A lone tryptophan, the only one in its chain, sits on a strand of our target, a DUF5666 domain-containing protein from Deinococcus. Its broad ring offers a surface that a helical minibinder might lie against.

Here is the target: MKVRTLLCAALLSLSSGSVQASVPQGMTLKLMHEGVQLVGTLKIARTDELLGVWSSAGRARLLRCEPRCKVVTSIPMPGTLTLGTDARARVVLGGTFKVGQRVGLVFRLKNAQIVSVQATVTR

And here is the starting binder: SEVDRLERQFLVAVRFAVAYVALKPPRNERRFERLQRAFQRKFRRLRRYRRQAAAGPSAEVEAAIRRTLAELRRIIDGMFEILREFQRE

The two are predicted to dock like this:
């Protein structure tokens, strides 16, 4: 109660504004054995760096695969970042998902800062 | 503006902390709470300094604003670092 109440009160006191700015086209979450994998292209006007991904629907991890995958803390973005099953850079979310589920994701970028994305779970 | 971007990052961090705590209370919950409270105190102080600066030029107030912004940026970085730890738990 104490910690949960404090965190909720902080959300209320900061006033509600839309945290959704824009949604990049073509982002989906491909259903996997124990979660989902983000598939699509993140387009940023300048060279940037993906510092993290967060979702209330599950816990995200950034991977670098060469060819074995390692959890990393950031992914370089030289203008565009292609994410997918065959890409060296991957984003996966653990948890339980259903085909057709719409999932909110927040990307934290070094320069562009916060980008909000909606993605649909697909097979 | 930088102030709006810092506030937005703060709101995002708190939103996800609430979601993760509800799923599984993490080991670093108190550390996040301390940063959250520190951000709120310093953000209120920043707003006061900005009102003072609007009332008249002062090198002292401008320096205080720059220092407070740097502190807020560090707190935001710390909050997102803890969120990354929550993701691993």

Every structure and binding outcome that follows is computed, not measured. The binder's first and third helices begin by meeting that tryptophan, Trp54. Each trial edits the best design so far and is judged against it, and edited residues always belong to the binder.

## Trial 1: Two rings

What happens with leucine in place of Phe16 and arginine in place of Tyr20? The variant is predicted to bind far worse. Both original rings, on the first helix, rest against target Trp54, with Phe16 also reaching Ser55 and Val106. Afterward, the binder cannot be placed reliably. Losing both aromatic contacts while adding a charge may be too much, so the starting design stays.

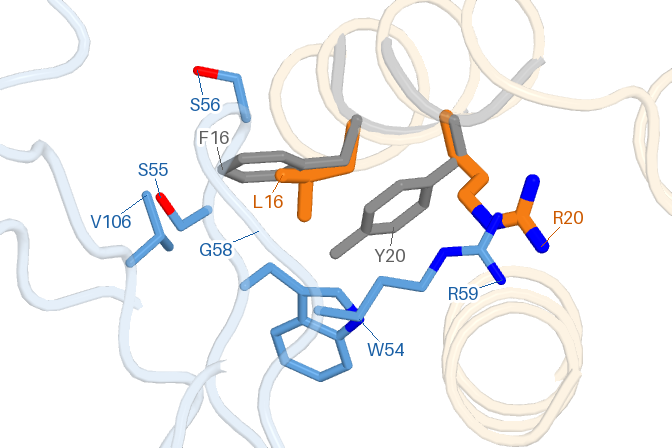
Leucine in place of Phe16 and arginine in place of Tyr20, with old side chains gray, new ones orange, and target residues including Trp54 and Val106 blue. Only one of the repeated predictions is pictured each time, with dashes for its possible hydrogen bonds; the description keeps to bonds found in a majority of the models.

## Trial 2: Changing charges

How about glutamate in place of Arg8 and leucine in place of Glu29? This pair is expected to enhance affinity, and both edits carry forward. The binder shifts, and position 8 on its first helix keeps target Ile114 while adding Val19. On the second helix, Leu29 grazes target Leu6, where glutamate had no lasting partner. Either added nonpolar contact could help.

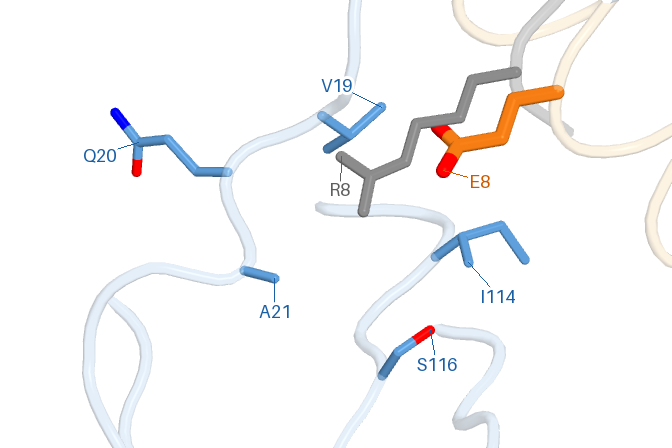
Glutamate in place of Arg8, with target Val19 and Ile114.

## Trial 3: Smaller relatives

Does it matter if we put aspartate in place of Glu8 and leucine in place of Phe32? It does: binding is predicted to be much weaker. Glu8 had lain against target Val19 and Ile114, Phe32 had brushed target Leu6, and now no dependable pose emerges. Aspartate keeps the charge but has one carbon less for packing, which may contribute.

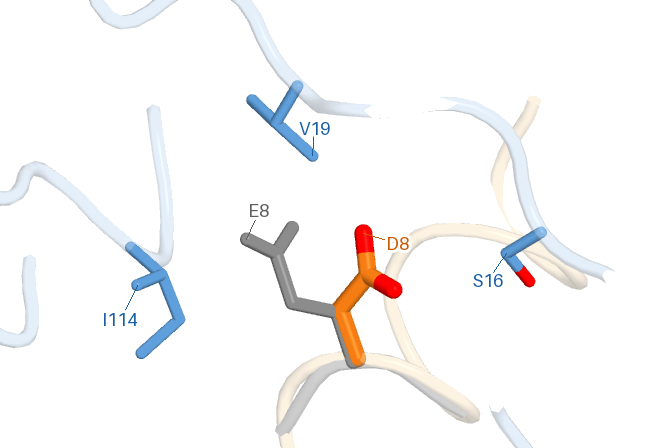
Aspartate in place of Glu8, with target Val19 and Ile114.

## Trial 4: Midway along the first helix

What would you expect from valine in place of Leu11 and leucine in place of Arg15? The design is predicted to bind worse. Its pose moves, losing both Leu11's contact with target Ala10 and Arg15's faint touch on target Val106. Neither replacement finds a regular partner, perhaps because both are shorter.

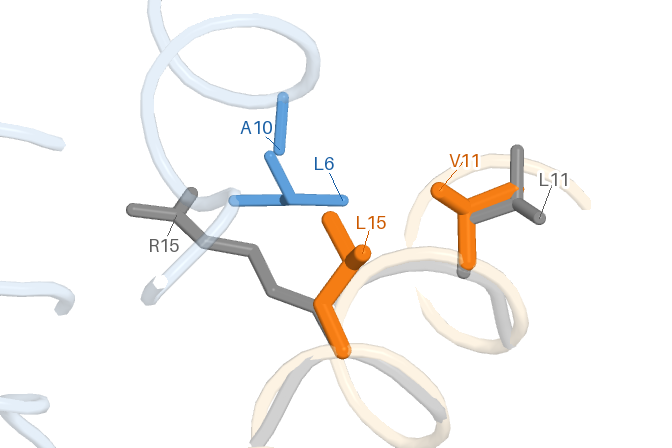
Valine in place of Leu11 and leucine in place of Arg15, with target Leu6 and Ala10.

## Trial 5: Positions 8 and 80

Suppose aspartate in place of Glu8 comes with alanine in place of Phe80? By the model, this variant is far less likely to bind, and its placement is uncertain. Phe80, on the third helix, had covered target Trp54 and Arg108, which a methyl group could hardly span. Yet Glu8's contacts with target Val19 and Ile114 are also at stake, so we cannot blame alanine alone.

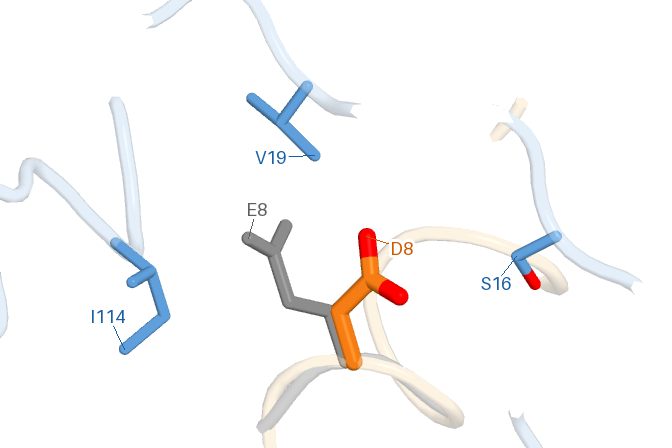
Aspartate in place of Glu8, with target Ser16, Val19 and Ile114.

## Trial 6: Larger side chains

What if we try histidine in place of Ala19 and tryptophan in place of Phe80? The result is predicted to bind more tightly and becomes the best design so far. Ala19 had no stable contact, whereas His19 meets target Ser56 and hydrogen-bonds to its backbone. Trp80 keeps target Trp54 and Arg108, and its wider ring reaches Ile114 too.

As the pose adjusts, binder Arg84 and Gln87 gain hydrogen bonds to target Thr73 and Arg59, respectively, while some other contacts lapse. Both edits plausibly fill available space, but their effects cannot be separated.

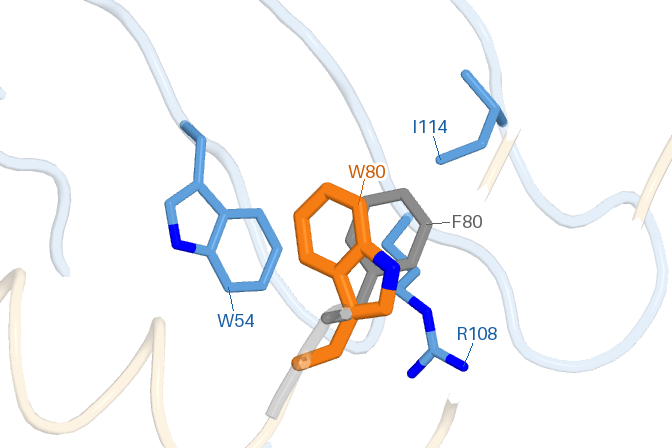
Tryptophan in place of Phe80, with target Trp54, Arg108 and Ile114.

## Trial 7: A more polar helix

How does the first helix take histidine in place of both Val14 and Phe16, threonine in place of His19, and aspartate in place of Leu23? These edits are expected to reduce affinity sharply, and no convincing complex forms. Val14 had no settled contact and Leu23 only skimmed target Arg59. Likelier causes are a more polar ring where Phe16 met target Trp54 and Val106, or losing His19's bond to target Ser56.

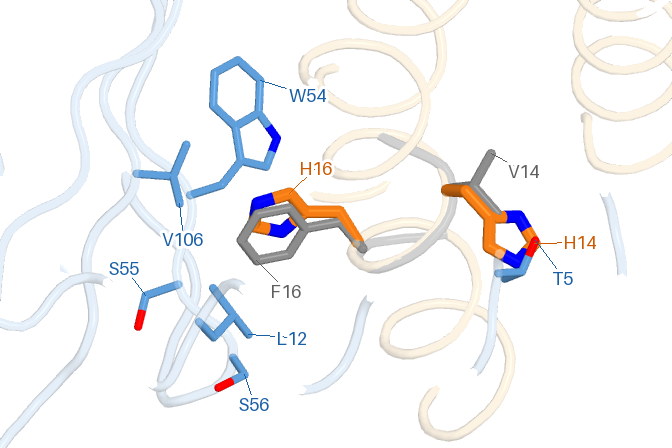
Histidine in place of Phe16 and Val14, with target Leu12, Trp54 and Val106.

## Trial 8: Positions 15 and 86

And valine in place of Arg15, with methionine in place of Phe86? Much weaker binding is predicted, without a trustworthy pose. The old contacts explain little: Arg15 had no persistent partner, and Phe86 made a backbone hydrogen bond to target Arg59 that methionine could in principle keep. Valine's poor fit to helices is one possibility.

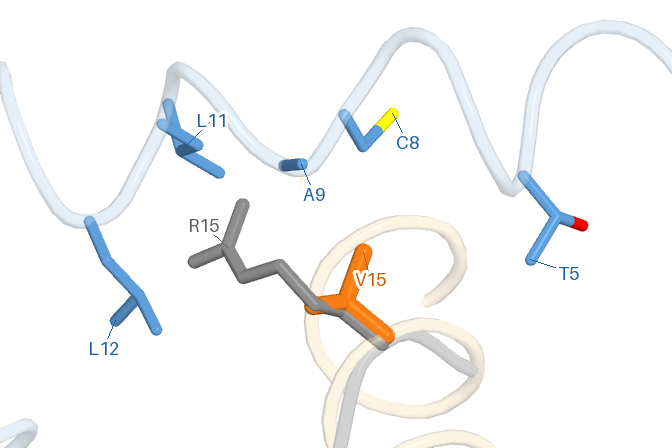
Valine in place of Arg15, with target Cys8, Ala9 and Leu12.

## Trial 9: Both ends of the chain

What follows from arginine in place of both Glu7 and Gln87, serine in place of Phe10, and leucine in place of Ile76? The variant is predicted to bind far worse and finds no clear seat. Glu7 and Phe10 had no regular contacts, and Ile76 just grazed target Arg108. Gln87, however, had hydrogen bonds with target Val53, Arg59 and Ala60. Its amide both donates and accepts such bonds, which arginine's side chain cannot, making this edit the leading suspect.

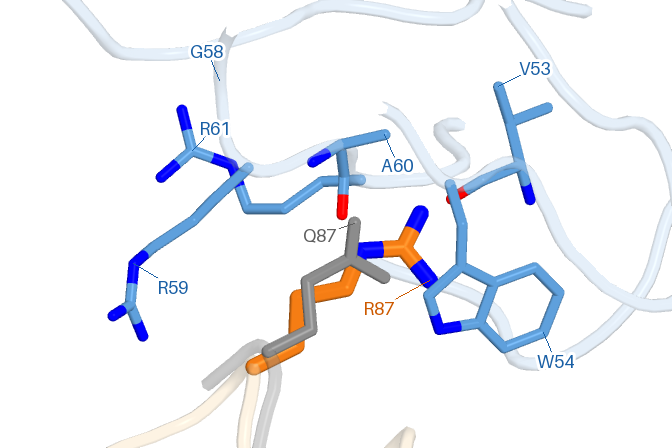
Arginine in place of Gln87, with target Val53, Arg59 and Ala60.

## Trial 10: Positions 7 and 16

Where do we land with alanine in place of Glu7 and leucine in place of Phe16? Predicted binding is about the same, and neither edit is kept. Position 7 stays out of contact. Leu16 loses target Ser55 but holds Trp54 and Val106, while binder Tyr20 gains a hydrogen bond to Ser55's backbone in the shifted pose. Leucine seems sufficient here, which points toward the Tyr20 edit as the trouble in the first trial.

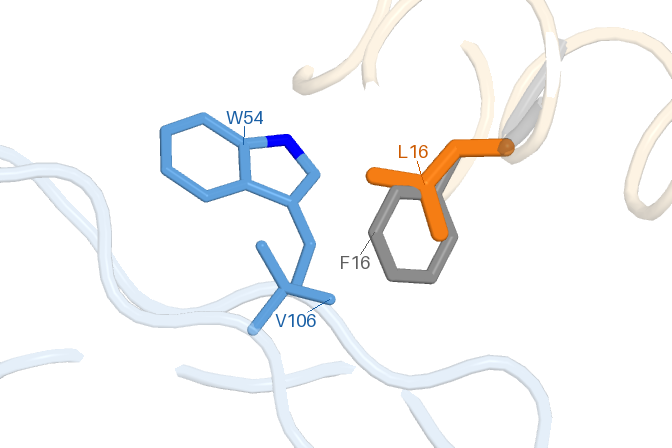
Leucine in place of Phe16, with target Trp54 and Val106.

## Trial 11: Across all three helices

What about leucine in place of both Arg5 and Trp80, asparagine in place of Gln36, and glutamate in place of Asp77? The model makes binding far less likely and leaves the pose unresolved. Arg5 had rested on target Gln113, and Gln36 had brushed target Thr5. Asp77 had formed a salt bridge with target Arg108, which Trp80 covered along with Trp54 and Ile114. Disturbing two partners of that arginine together may be especially costly.

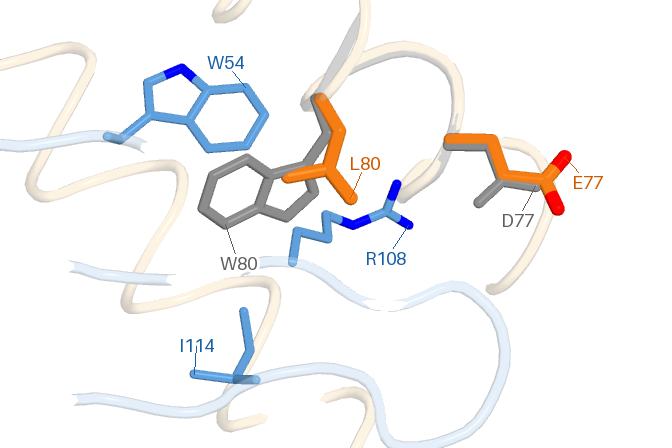
Leucine in place of Trp80 and glutamate in place of Asp77, with target Trp54, Arg108 and Ile114.

## Trial 12: Two glutamines

Which way do aspartate in place of Gln9 and arginine in place of Gln40 move things? They are expected to reduce affinity greatly. In a shifted pose, position 9 keeps target Ile114, loses Gln113 and gains a salt bridge with Arg108, while position 40 remains unengaged. These contacts do not explain so large a drop, but remember that a new salt bridge need not repay the cost of taking charges out of water.

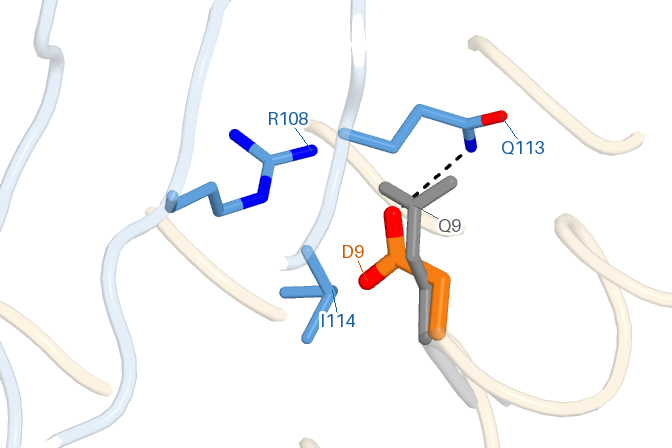
Aspartate in place of Gln9, with target Arg108, Gln113 and Ile114.

## Trial 13: The opening turns

How do glutamine in place of Arg5, aspartate in place of Glu7, tyrosine in place of Phe10 and glutamate in place of Val12 fare? Together they are predicted to bind much more weakly, with no reliable arrangement. Positions 7 and 10 had no lasting contacts, but Arg5 lay against target Gln113 and Val12 against target Val106. Bringing a charge to that nonpolar contact is a plausible culprit.

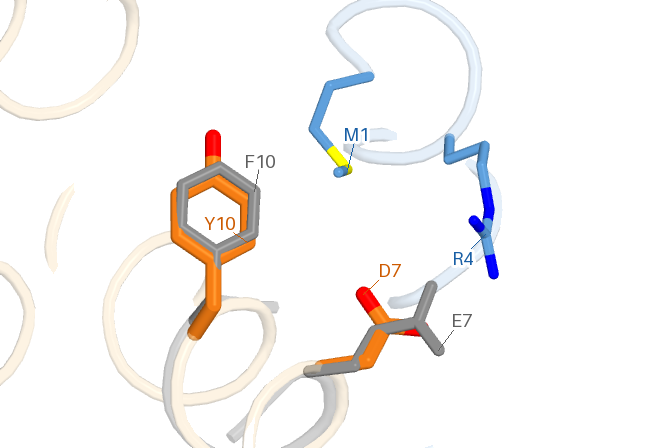
Tyrosine in place of Phe10 and aspartate in place of Glu7, with target Met1 and Arg4.

## Trial 14: From charged to nonpolar

What comes of valine in place of Arg15 and tryptophan in place of Asp77? Binding is predicted to be far worse, and the pose is in doubt. Tryptophan cannot reproduce Asp77's salt bridge with target Arg108. Still, although Arg15 had no regular partner, the same valine edit accompanied a steep decline in trial 8, so either could be responsible.

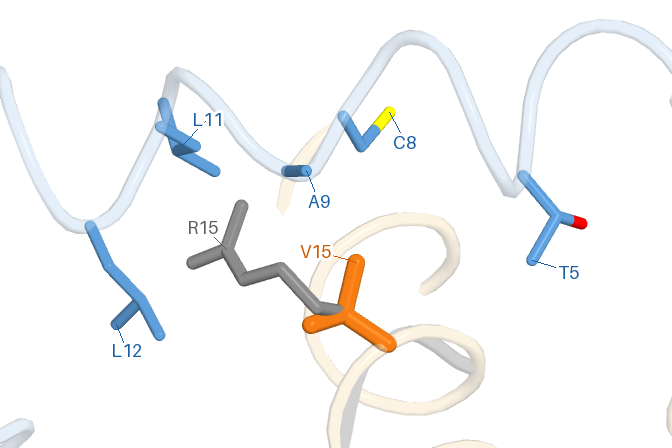
Valine in place of Arg15, with target Cys8, Ala9 and Leu12.

## Trial 15: Near the termini

What is your guess for alanine in place of Asp4, tyrosine in place of Phe10, arginine in place of Leu11 and tryptophan in place of Phe86? This design is predicted to bind better, and all four edits carry forward. Two previously unengaged positions now reach the target: Ala4 lightly touches Gln113, and Arg11 lies against Ser16. Tyr10 has no steady partner, and Trp86 preserves the backbone hydrogen bond to target Arg59.

The pose shifts, restoring binder Val12 to target Ile114 and binder Gln87 to target Trp54, although His19's hydrogen bond and Trp80's contact with Ile114 are among the losses. Arginine's long, polar side chain may suit the serine, but no single edit earns the credit.

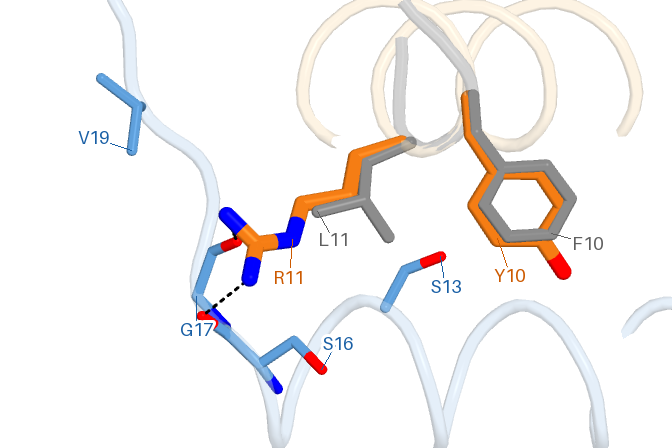
Arginine in place of Leu11 and tyrosine in place of Phe10, with target Ser13 and Ser16.

## Trial 16: The first and third helices

What happens given tyrosine in place of Glu8, arginine in place of Phe16, leucine in place of Ile76 and alanine in place of Gln87? The variant is much less likely to bind, by the model, and cannot be positioned with confidence. Glu8 had only skimmed target Gln113 and Ile114, and Ile76 target Arg108. More probably, the damage comes from a charge where Phe16 met target Trp54 and Val106, or from removing the Gln87 amide that bonded to the target's backbone.

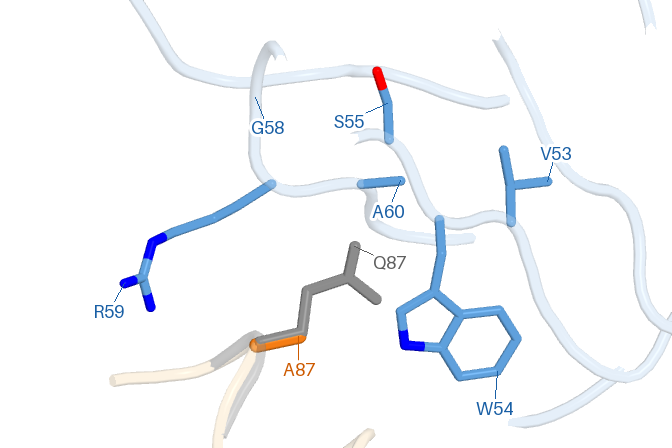
Alanine in place of Gln87, with target Val53, Trp54, Arg59 and Ala60.

## Trial 17: Positions 10 and 40

Do leucine in place of Tyr10 and methionine in place of Gln40 make a difference? Yes, they are expected to reduce affinity substantially. Position 10 still lacks a partner, and position 40 trades a slight touch on target Leu12 for one on Ser13. The shifted binder gains contacts near the start of the target chain, but Val12 leaves target Ile114 and Gln87 loses its bond to target Ala60. That rearrangement may matter more than the edited residues' own contacts.

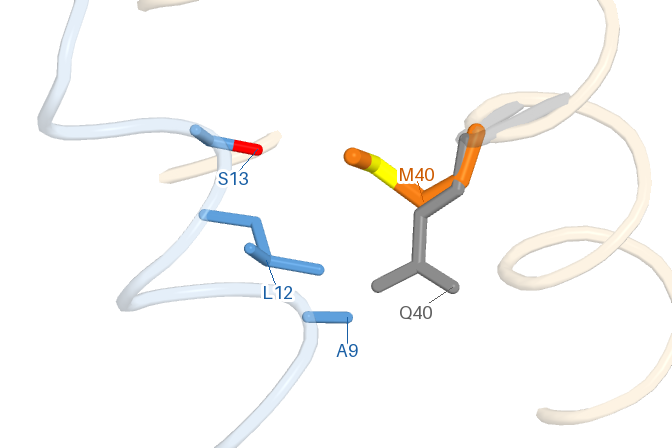
Methionine in place of Gln40, with target Ala9, Leu12 and Ser13.

## What does this target want?

The best design overall comes from trial 15, includes the edits of trials 2 and 6, and is predicted to bind far better than the start, with a confidently modelled interface.

Its sequence is: SEVARLEEQYRVAVRFAVHYVALKPPRNLRRFERLQRAFQRKFRRLRRYRRQAAAGPSAEVEAAIRRTLAELRRIIDGMWEILREWQRE

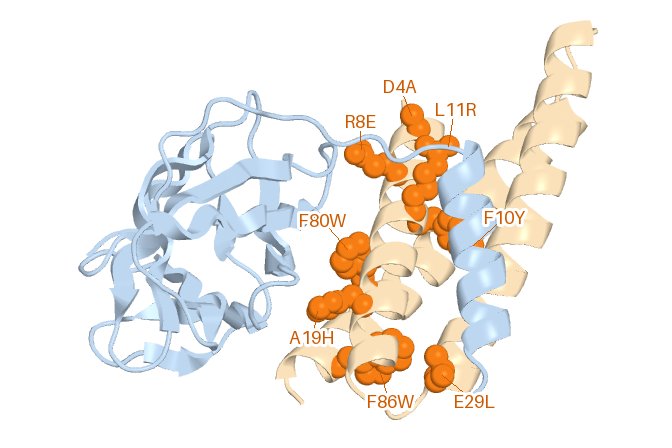
The final complex, with the target pale blue, the binder pale orange, and side chains that differ from the start as orange spheres.

The predictions favor large, mostly nonpolar side chains around target Trp54: phenylalanine or leucine at binder position 16, tyrosine at 20 and tryptophan at 80. Nearby, they favor valine at 12 against target Val106 and Ile114. The favored polar partners are Asp77 for target Arg108, Gln87 for the target backbone at Val53, Arg59 and Ala60, and a neutral Gln9 beside target Ile114. Binder Glu8, Arg11, His19, Leu29 and Trp86 all arrive with predicted gains, though never singly.

The predictions disfavor designs that put charge at binder positions 9, 12, 16 or 20, shrink position 80, or replace Asp77, Gln87 or even the largely unengaged Arg15. Because every trial combines edits, each preference remains an inference. Taken together, they favor keeping the cover over the target's tryptophan and its flanking polar bonds intact while adding contacts around them.